The target is a biotin--[acetyl-CoA-carboxylase] ligase, or possibly one domain of it, from an unclassified Candidatus Pelagibacter. The site lies at the start of the chain and takes in a strand, a helix and the adjoining loops.

Target sequence: MDTLNINYDKINSTNLEAKNILLAHNVKKAVVTAEEQTSGKGRYGNKWISKKGNLYMSLVFQVKSYYHVKLLQFKILKLLKSVISNLLSEKTQIKVKYPNDILIQNRKVSGILVESINCYSKLYAIVGIGININNSPNTSKWKTIHLNKLLKIKVEPKEIEKKIRNKIKI

Starting minibinder, 71 residues: MERIELTLERPDDGRIVRVTYEETPDDIRVRVEVYYLDTGSLHSSADFTVPRKLRGKVPRIVRHASRRLRL

Co-folded model of the target and the binder:
Amino acid sequence: MDTLNINYDKINSTNLEAKNILLAHNVKKAVVTAEEQTSGKGRYGNKWISKKGNLYMSLVFQVKSYYHVKLLQFKILKLLKSVISNLLSEKTQIKVKYPNDILIQNRKVSGILVESINCYSKLYAIVGIGININNSPNTSKWKTIHLNKLLKIKVEPKEIEKKIRNKIKI
Amino acid sequence: MERIELTLERPDDGRIVRVTYEETPDDIRVRVEVYYLDTGSLHSSADFTVPRKLRGKVPRIVRHASRRLRL
């Protein structure tokens, strides 16, 4: 019961806001969500187009070392695959594209962006999670898909957020 | 559950900030809403679930959210 939870209707990026909450206010454990992002970020400076209807979520928590940040990245990917896979039929192809993507039928459904920061004499992870639920804007580089295109019973972003948070225990 | 509603006045940019508080046994729930002063339309909003241990930070968090929402 020590997690700050914030949902914005619109913000620049949930990872940037999560950093602000940690750095400016010394909030060491947080979940930041947004209905929409205006400056959503992927790895290598890539843009994550963040229209309303999907899950955009960032987690903040302390980690022991940079090695544990790498372990965390793999743990989160496996967890996300499990959450998404449990919604799909057994015949639907799902795989992890290391180090940061989950694909359904070779189309991107989810991506993560894990960052770390030293502050207050501790190391913290900022774990950004994007999941395409109700829309999946293609980019010039990537074919995409969204969950509700494939599901008989539609899911809401908040349902998926809840499942992830329960498994991470945040 | 008790709800304490507090409307914060405009910070000089044509906005009105409204804050609603609700305390539960486990947490403090806060909604910050920013409206356009001239039309009364909702500009932006944020919803918080603040653990009781962080009660002392609520004023700072609300001010922070107000600034971010007005951008």

The binder's fourth strand pairs with the backbone of target Asn5, Asn7 and Asp9, while its helix reaches target Glu17 and His25. All structures here are modeled, and every verdict on binding is a prediction drawn from them, not a measurement. Each trial mutates the working design, meaning the best binder so far.

The first trial puts leucine in place of Ile61, which touches target Leu4, and glutamine in place of Arg68, which hydrogen-bonds to target Asn12 and forms a salt bridge with target Glu17. Is predicted binding improved or set back?

Result: Improved, and both mutations carry forward. Leu61 touches target His25 as well as Leu4, and Gln68 rests against target Ile11. The added packing may outweigh the lost polar contacts, though neither mutation is tested alone.

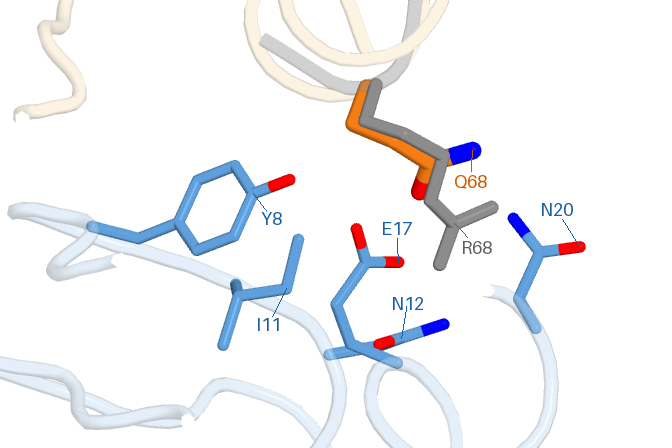
Glutamine in place of Arg68 near target Ile11, Asn12 and Glu17, with the old side chain gray, the new one orange and target residues blue. Only one of the repeated predictions is pictured each time, with dashes for its possible hydrogen bonds; the description keeps to bonds found in a majority of the models.

Binder Pro51 lies against target Met1 through Leu4, Leu54 grazes target Leu4 and Val27, and His64 hydrogen-bonds to target Glu17. Does putting histidine, valine and threonine in their respective places sacrifice binding strength?

Result: Yes, a great deal of predicted strength is sacrificed. The variant has no reliable placement on the target. Losing contacts at both the strand and the helix may be responsible.

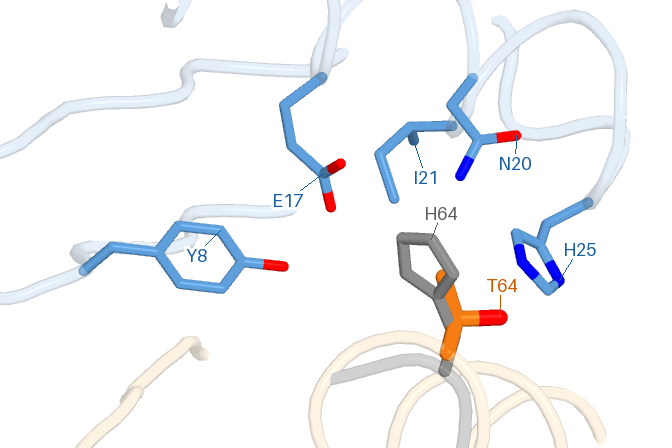
Threonine in place of His64, overlaid on the earlier pose near target Glu17, Asn20 and His25.

Next come leucine in place of Ser44, which skims target Asp9, proline in place of Leu61, which meets target Leu4 and His25, and lysine in place of Leu69, which touches target Tyr8. Should this variant bind less or more avidly?

Result: Far less avidly, by prediction. Its position is uncertain. Proline may disrupt the binder's helix, although the other mutations could contribute.

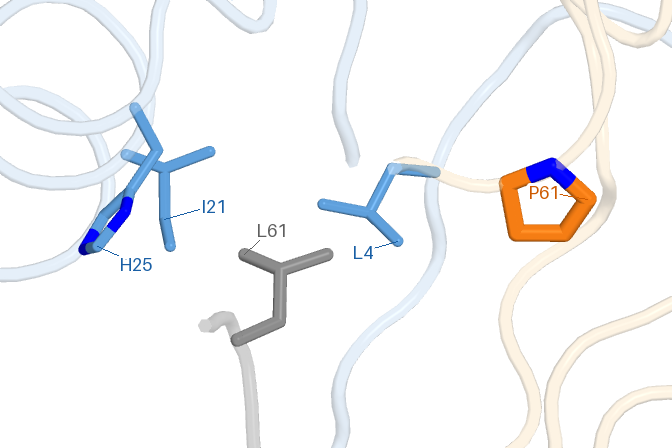
Proline in place of Leu61, overlaid on the earlier pose near target Leu4, Ile21 and His25.

Binder Leu6 and Val19 make no lasting target contact, and Leu54 only brushes target Leu4 and Val27. Would isoleucine, threonine and methionine in their respective places hurt how the binder sticks?

Result: Yes, they are predicted to hurt badly. No dependable binding arrangement emerges, and the contacts do not explain why.

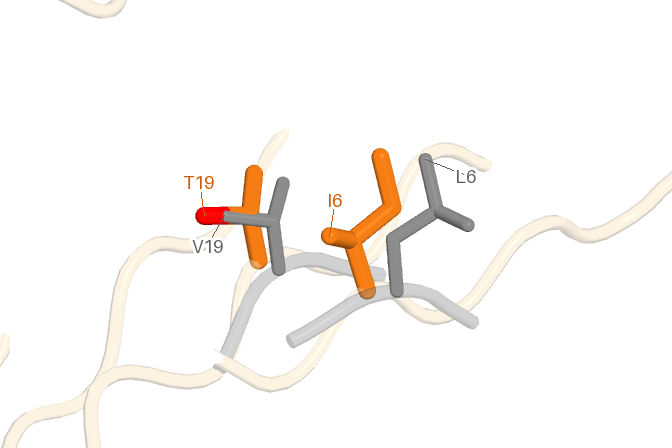
Isoleucine in place of Leu6 and threonine in place of Val19, overlaid on the earlier pose with no target residue close enough to draw.

Consider valine in place of Pro51, methionine in place of Leu61 and phenylalanine in place of Leu69. The old residues touch the target's first residues, its Leu4 and His25, and its Tyr8, respectively. Does the target get a stronger partner?

Result: No, a much weaker one is predicted. The model cannot place it with confidence. All the replacements are nonpolar, which suggests that shape matters too.

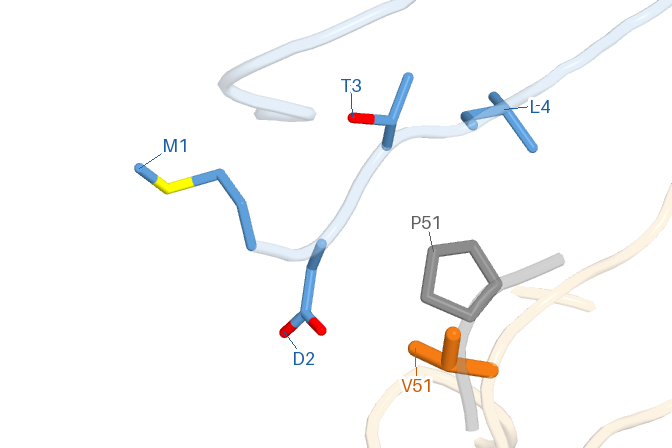
Valine in place of Pro51, beside target Met1 through Leu4.

Another trial puts methionine in place of Ala46, which touches target Tyr8, arginine in place of Lys53, which grazes target Asp2, and tryptophan in place of Leu61, against target Leu4 and His25. Is this an improvement or a regression?

Result: A large predicted regression. There is no trustworthy pose to inspect, but bulkier side chains at 46 and 61 could crowd the interface.

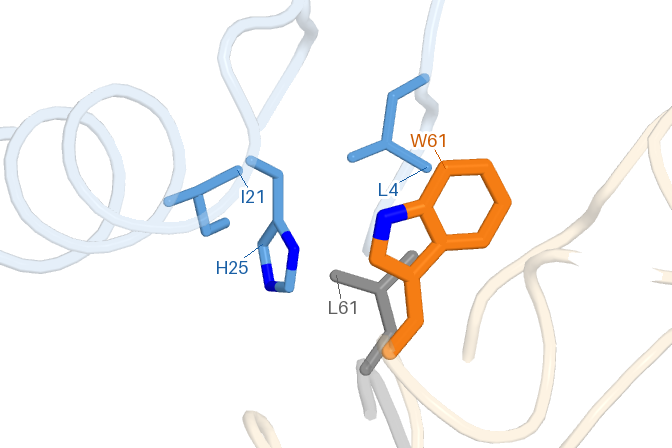
Tryptophan in place of Leu61, near target Leu4, Ile21 and His25.

Binder Asp47 pairs backbones with target Asn7, Phe48 rests on target Ile6, and Lys57 bonds to the backbone of target His25 while touching target Val27. Do glutamate, tyrosine and leucine in their respective places cost binding strength?

Result: Yes, predicted strength falls. Glu47 keeps the pairing, and Tyr48 adds a hydrogen bond to target Tyr8. His64 gains target Ile21, while Gln68 loses target Ile11. The Leu57 side chain cannot make lysine's hydrogen bond, a plausible cause of the decline.

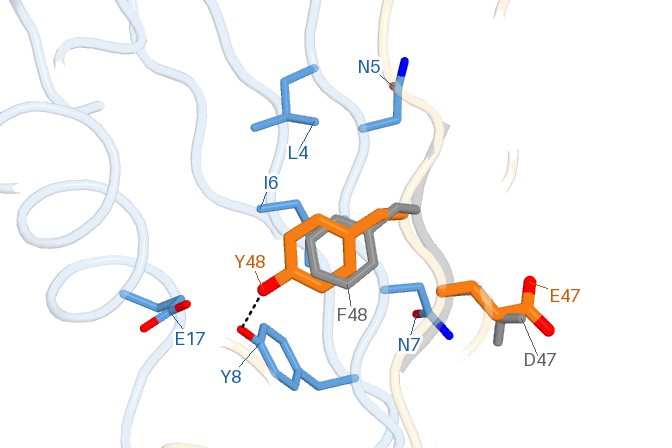
Tyrosine in place of Phe48 and glutamate in place of Asp47, along target Ile6, Asn7 and Tyr8.

Now take methionine in place of Asp47, opposite target Asn7, and asparagine in place of Lys57, which reaches target His25 and Val27. Would you expect less or more avid binding?

Result: Less avid, the model predicts. The strand pairing and the bond to target His25 survive, but the contact with target Val27 goes. Lysine's reach may matter alongside its hydrogen bond, though Met47 could share the blame.

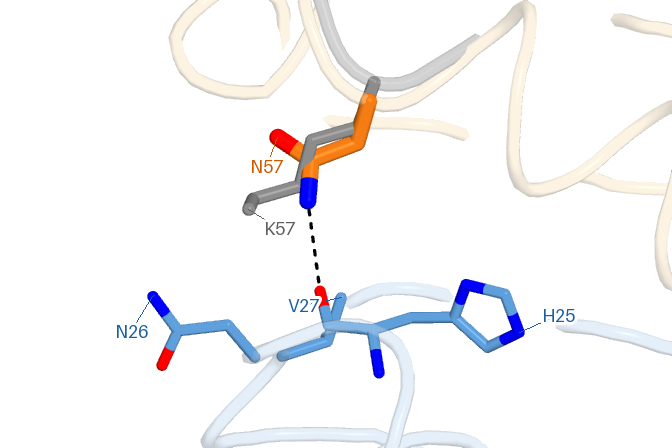
Asparagine in place of Lys57, near target His25, Asn26 and Val27.

Would it hurt to put lysine in place of Asp47, paired with target Asn7, and glutamate in place of Pro51, nestled against target Met1 through Leu4?

Result: Yes, binding is predicted to suffer greatly. Lys47 keeps the pairing and Phe48 gains target Leu4, but Lys57 loses target Val27. Glu51 retains only target Asp2, bringing negative charges together. Repulsion and lost packing are likely contributors.

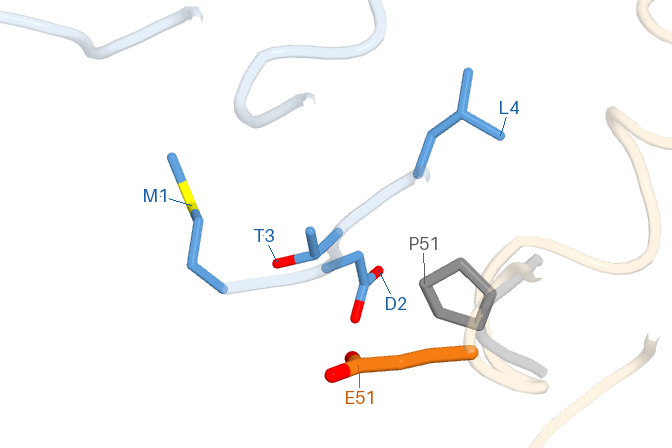
Glutamate in place of Pro51, beside target Met1, Asp2, Thr3 and Leu4.

Binder Val50 and Leu61 both touch target Leu4, and Leu69 touches target Tyr8. Do leucine, glutamate and glutamine in their respective places make a stronger partner than the working design?

Result: No, a far weaker one by prediction. No convincing complex is found. Polar side chains at 61 and 69 probably suit these largely nonpolar contacts poorly.

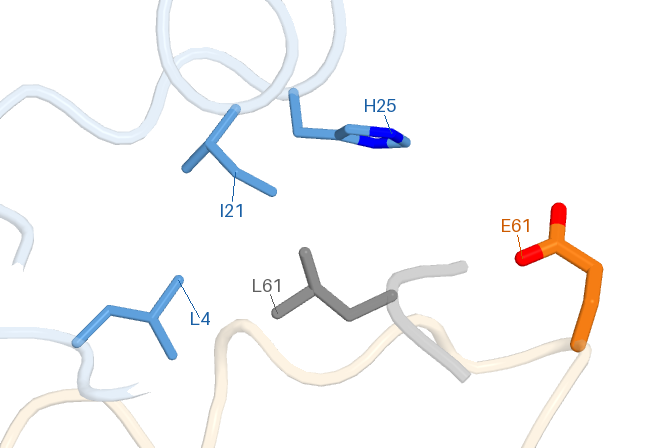
Glutamate in place of Leu61, overlaid on the earlier pose near target Leu4, Ile21 and His25.

Binder His64 hydrogen-bonds to target Glu17 and touches target Asn20 and His25, while Leu69 leans on target Tyr8. Is arginine in place of each an improvement or a regression for binding?

Result: A predicted regression. Arg64 forms a salt bridge with target Glu17 but loses target His25, and Arg69 makes no stable contact. The new charge pair apparently fails to repay the lost packing.

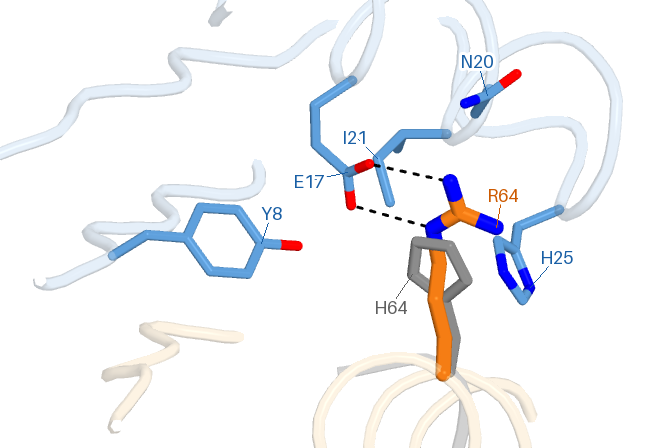
Arginine in place of His64, near target Glu17, Asn20 and His25.

Along the paired strands, Ala46 touches target Tyr8, Phe48 covers target Ile6, and Thr49 pairs backbones with target Asn5. Do glutamine, alanine and isoleucine in their respective places sacrifice strength?

Result: Yes, computed strength drops sharply. The binder's placement is unresolved. Removing the aromatic ring from target Ile6 is one possible cause.

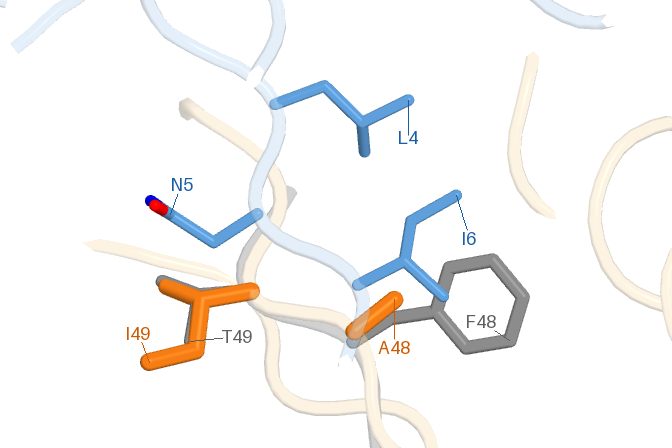
Isoleucine in place of Thr49 and alanine in place of Phe48, overlaid on the earlier pose along target Leu4, Asn5 and Ile6.

With glutamate in place of Asp47, opposite target Asn7, and alanine in place of Leu61, against target Leu4 and His25, does the binder hold on less or more avidly?

Result: Much less avidly, as modeled. No reliable pose emerges. Glu47 preserves strand pairing in an earlier trial, so suspicion falls on alanine being too small to fill leucine's space.

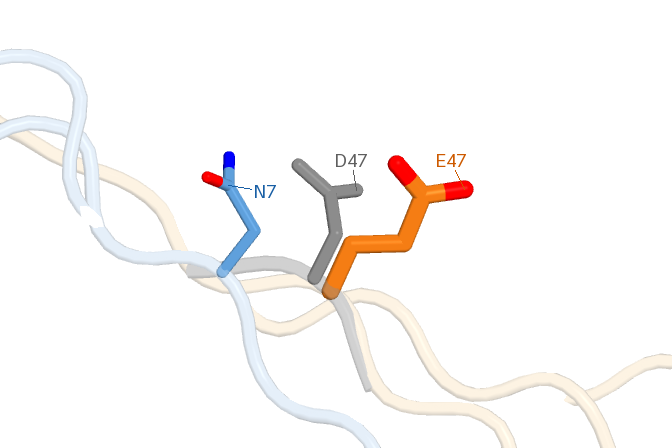
Glutamate in place of Asp47, beside target Asn7.

Binder Lys57 reaches target His25 and Val27, Gln68 touches target Ile11, and Leu69 touches target Tyr8. Would arginine, serine and proline in their respective places hurt binding?

Result: Yes, a large loss is predicted. Arg57 shifts to target Asn26, while Ser68 and Pro69 make no persistent contact. The end of the binder's helix seems to lose its hold, perhaps partly through distortion by proline.

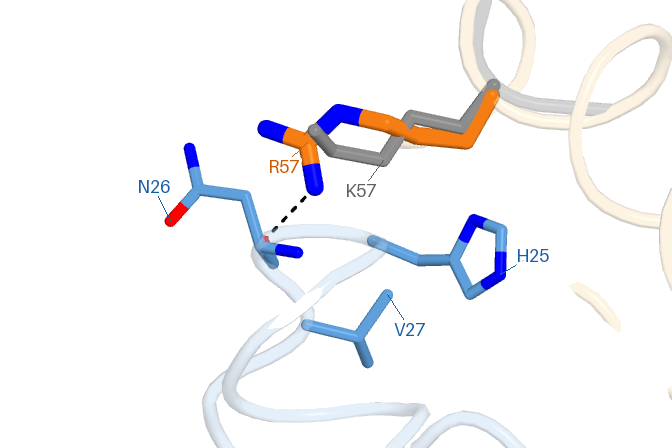
Arginine in place of Lys57, near target His25, Asn26 and Val27.

Take proline in place of Asp12, arginine in place of Asp26 and arginine in place of Ser44. Neither binder aspartate has a steady target contact, and the serine just brushes target Asp9. Does the target gain a stronger partner?

Result: Yes, a stronger one is predicted, and all three mutations are kept. Arg44 lies against target Asp9 and Lys10, forming a salt bridge with the former and a hydrogen bond to the latter's backbone. His64 gains target Ile21 and Gln68 gains target Tyr8 and Glu17, while Lys57 loses target Val27. Arg44 is the most direct explanation, but Pro12 and Arg26, though off the interface, could affect folding or overall charge.

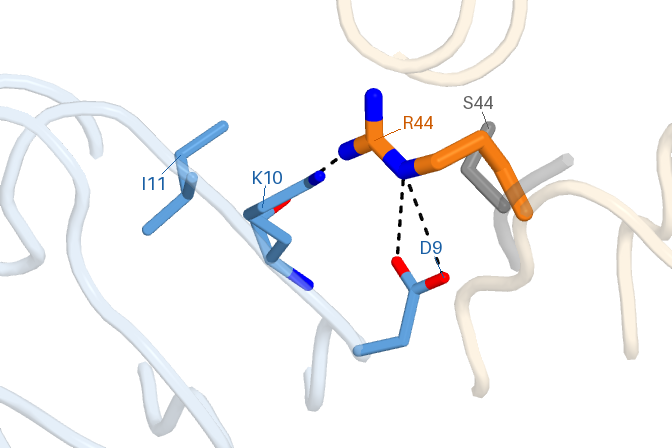
Arginine in place of Ser44, beside target Asp9, Lys10 and Ile11.

This design is the best overall and is predicted to bind far better than the start. It carries Pro12, Arg26, Arg44, Leu61 and Gln68.

Final sequence: MERIELTLERPPDGRIVRVTYEETPRDIRVRVEVYYLDTGSLHRSADFTVPRKLRGKVPRLVRHASRQLRL

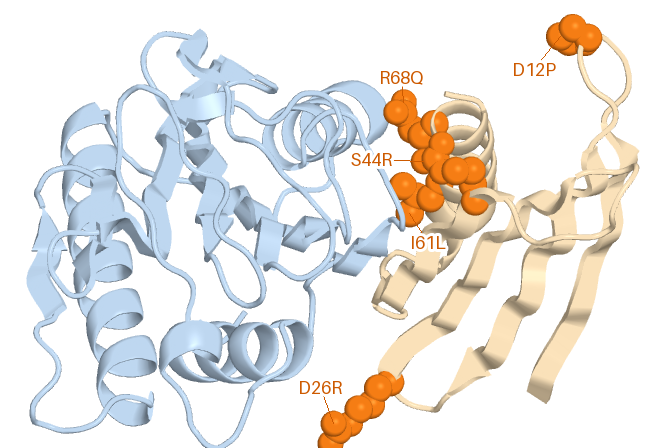
The whole final complex, with the target pale blue, the binder pale orange and side chains that differ from the start as orange spheres.

For this target, the predictions favor a binder strand whose backbone at 45, 47 and 49 pairs with target Asp9, Asn7 and Asn5. Around it they favor closely fitting nonpolar side chains: Ala46 and Leu69 on target Tyr8, Phe48 on target Ile6, Val50 and Leu61 on target Leu4, and Pro51 against the target's first residues.

At the edges, the favored design sets Arg44 and Lys53 against target Asp9 and Asp2, and extends Lys57 and Arg60 to the backbone of target His25 and Ala24. His64 combines packing with a hydrogen bond to target Glu17, and neutral Gln68 lies against target Tyr8, Ile11 and Glu17.

Because the mutations come in groups, warnings about single positions are inferences. The predictions argue against proline in the binder's helix, negative charge at 51, shorter side chains at 57, polar ones at 69, and anything tiny, bulky or charged at 61.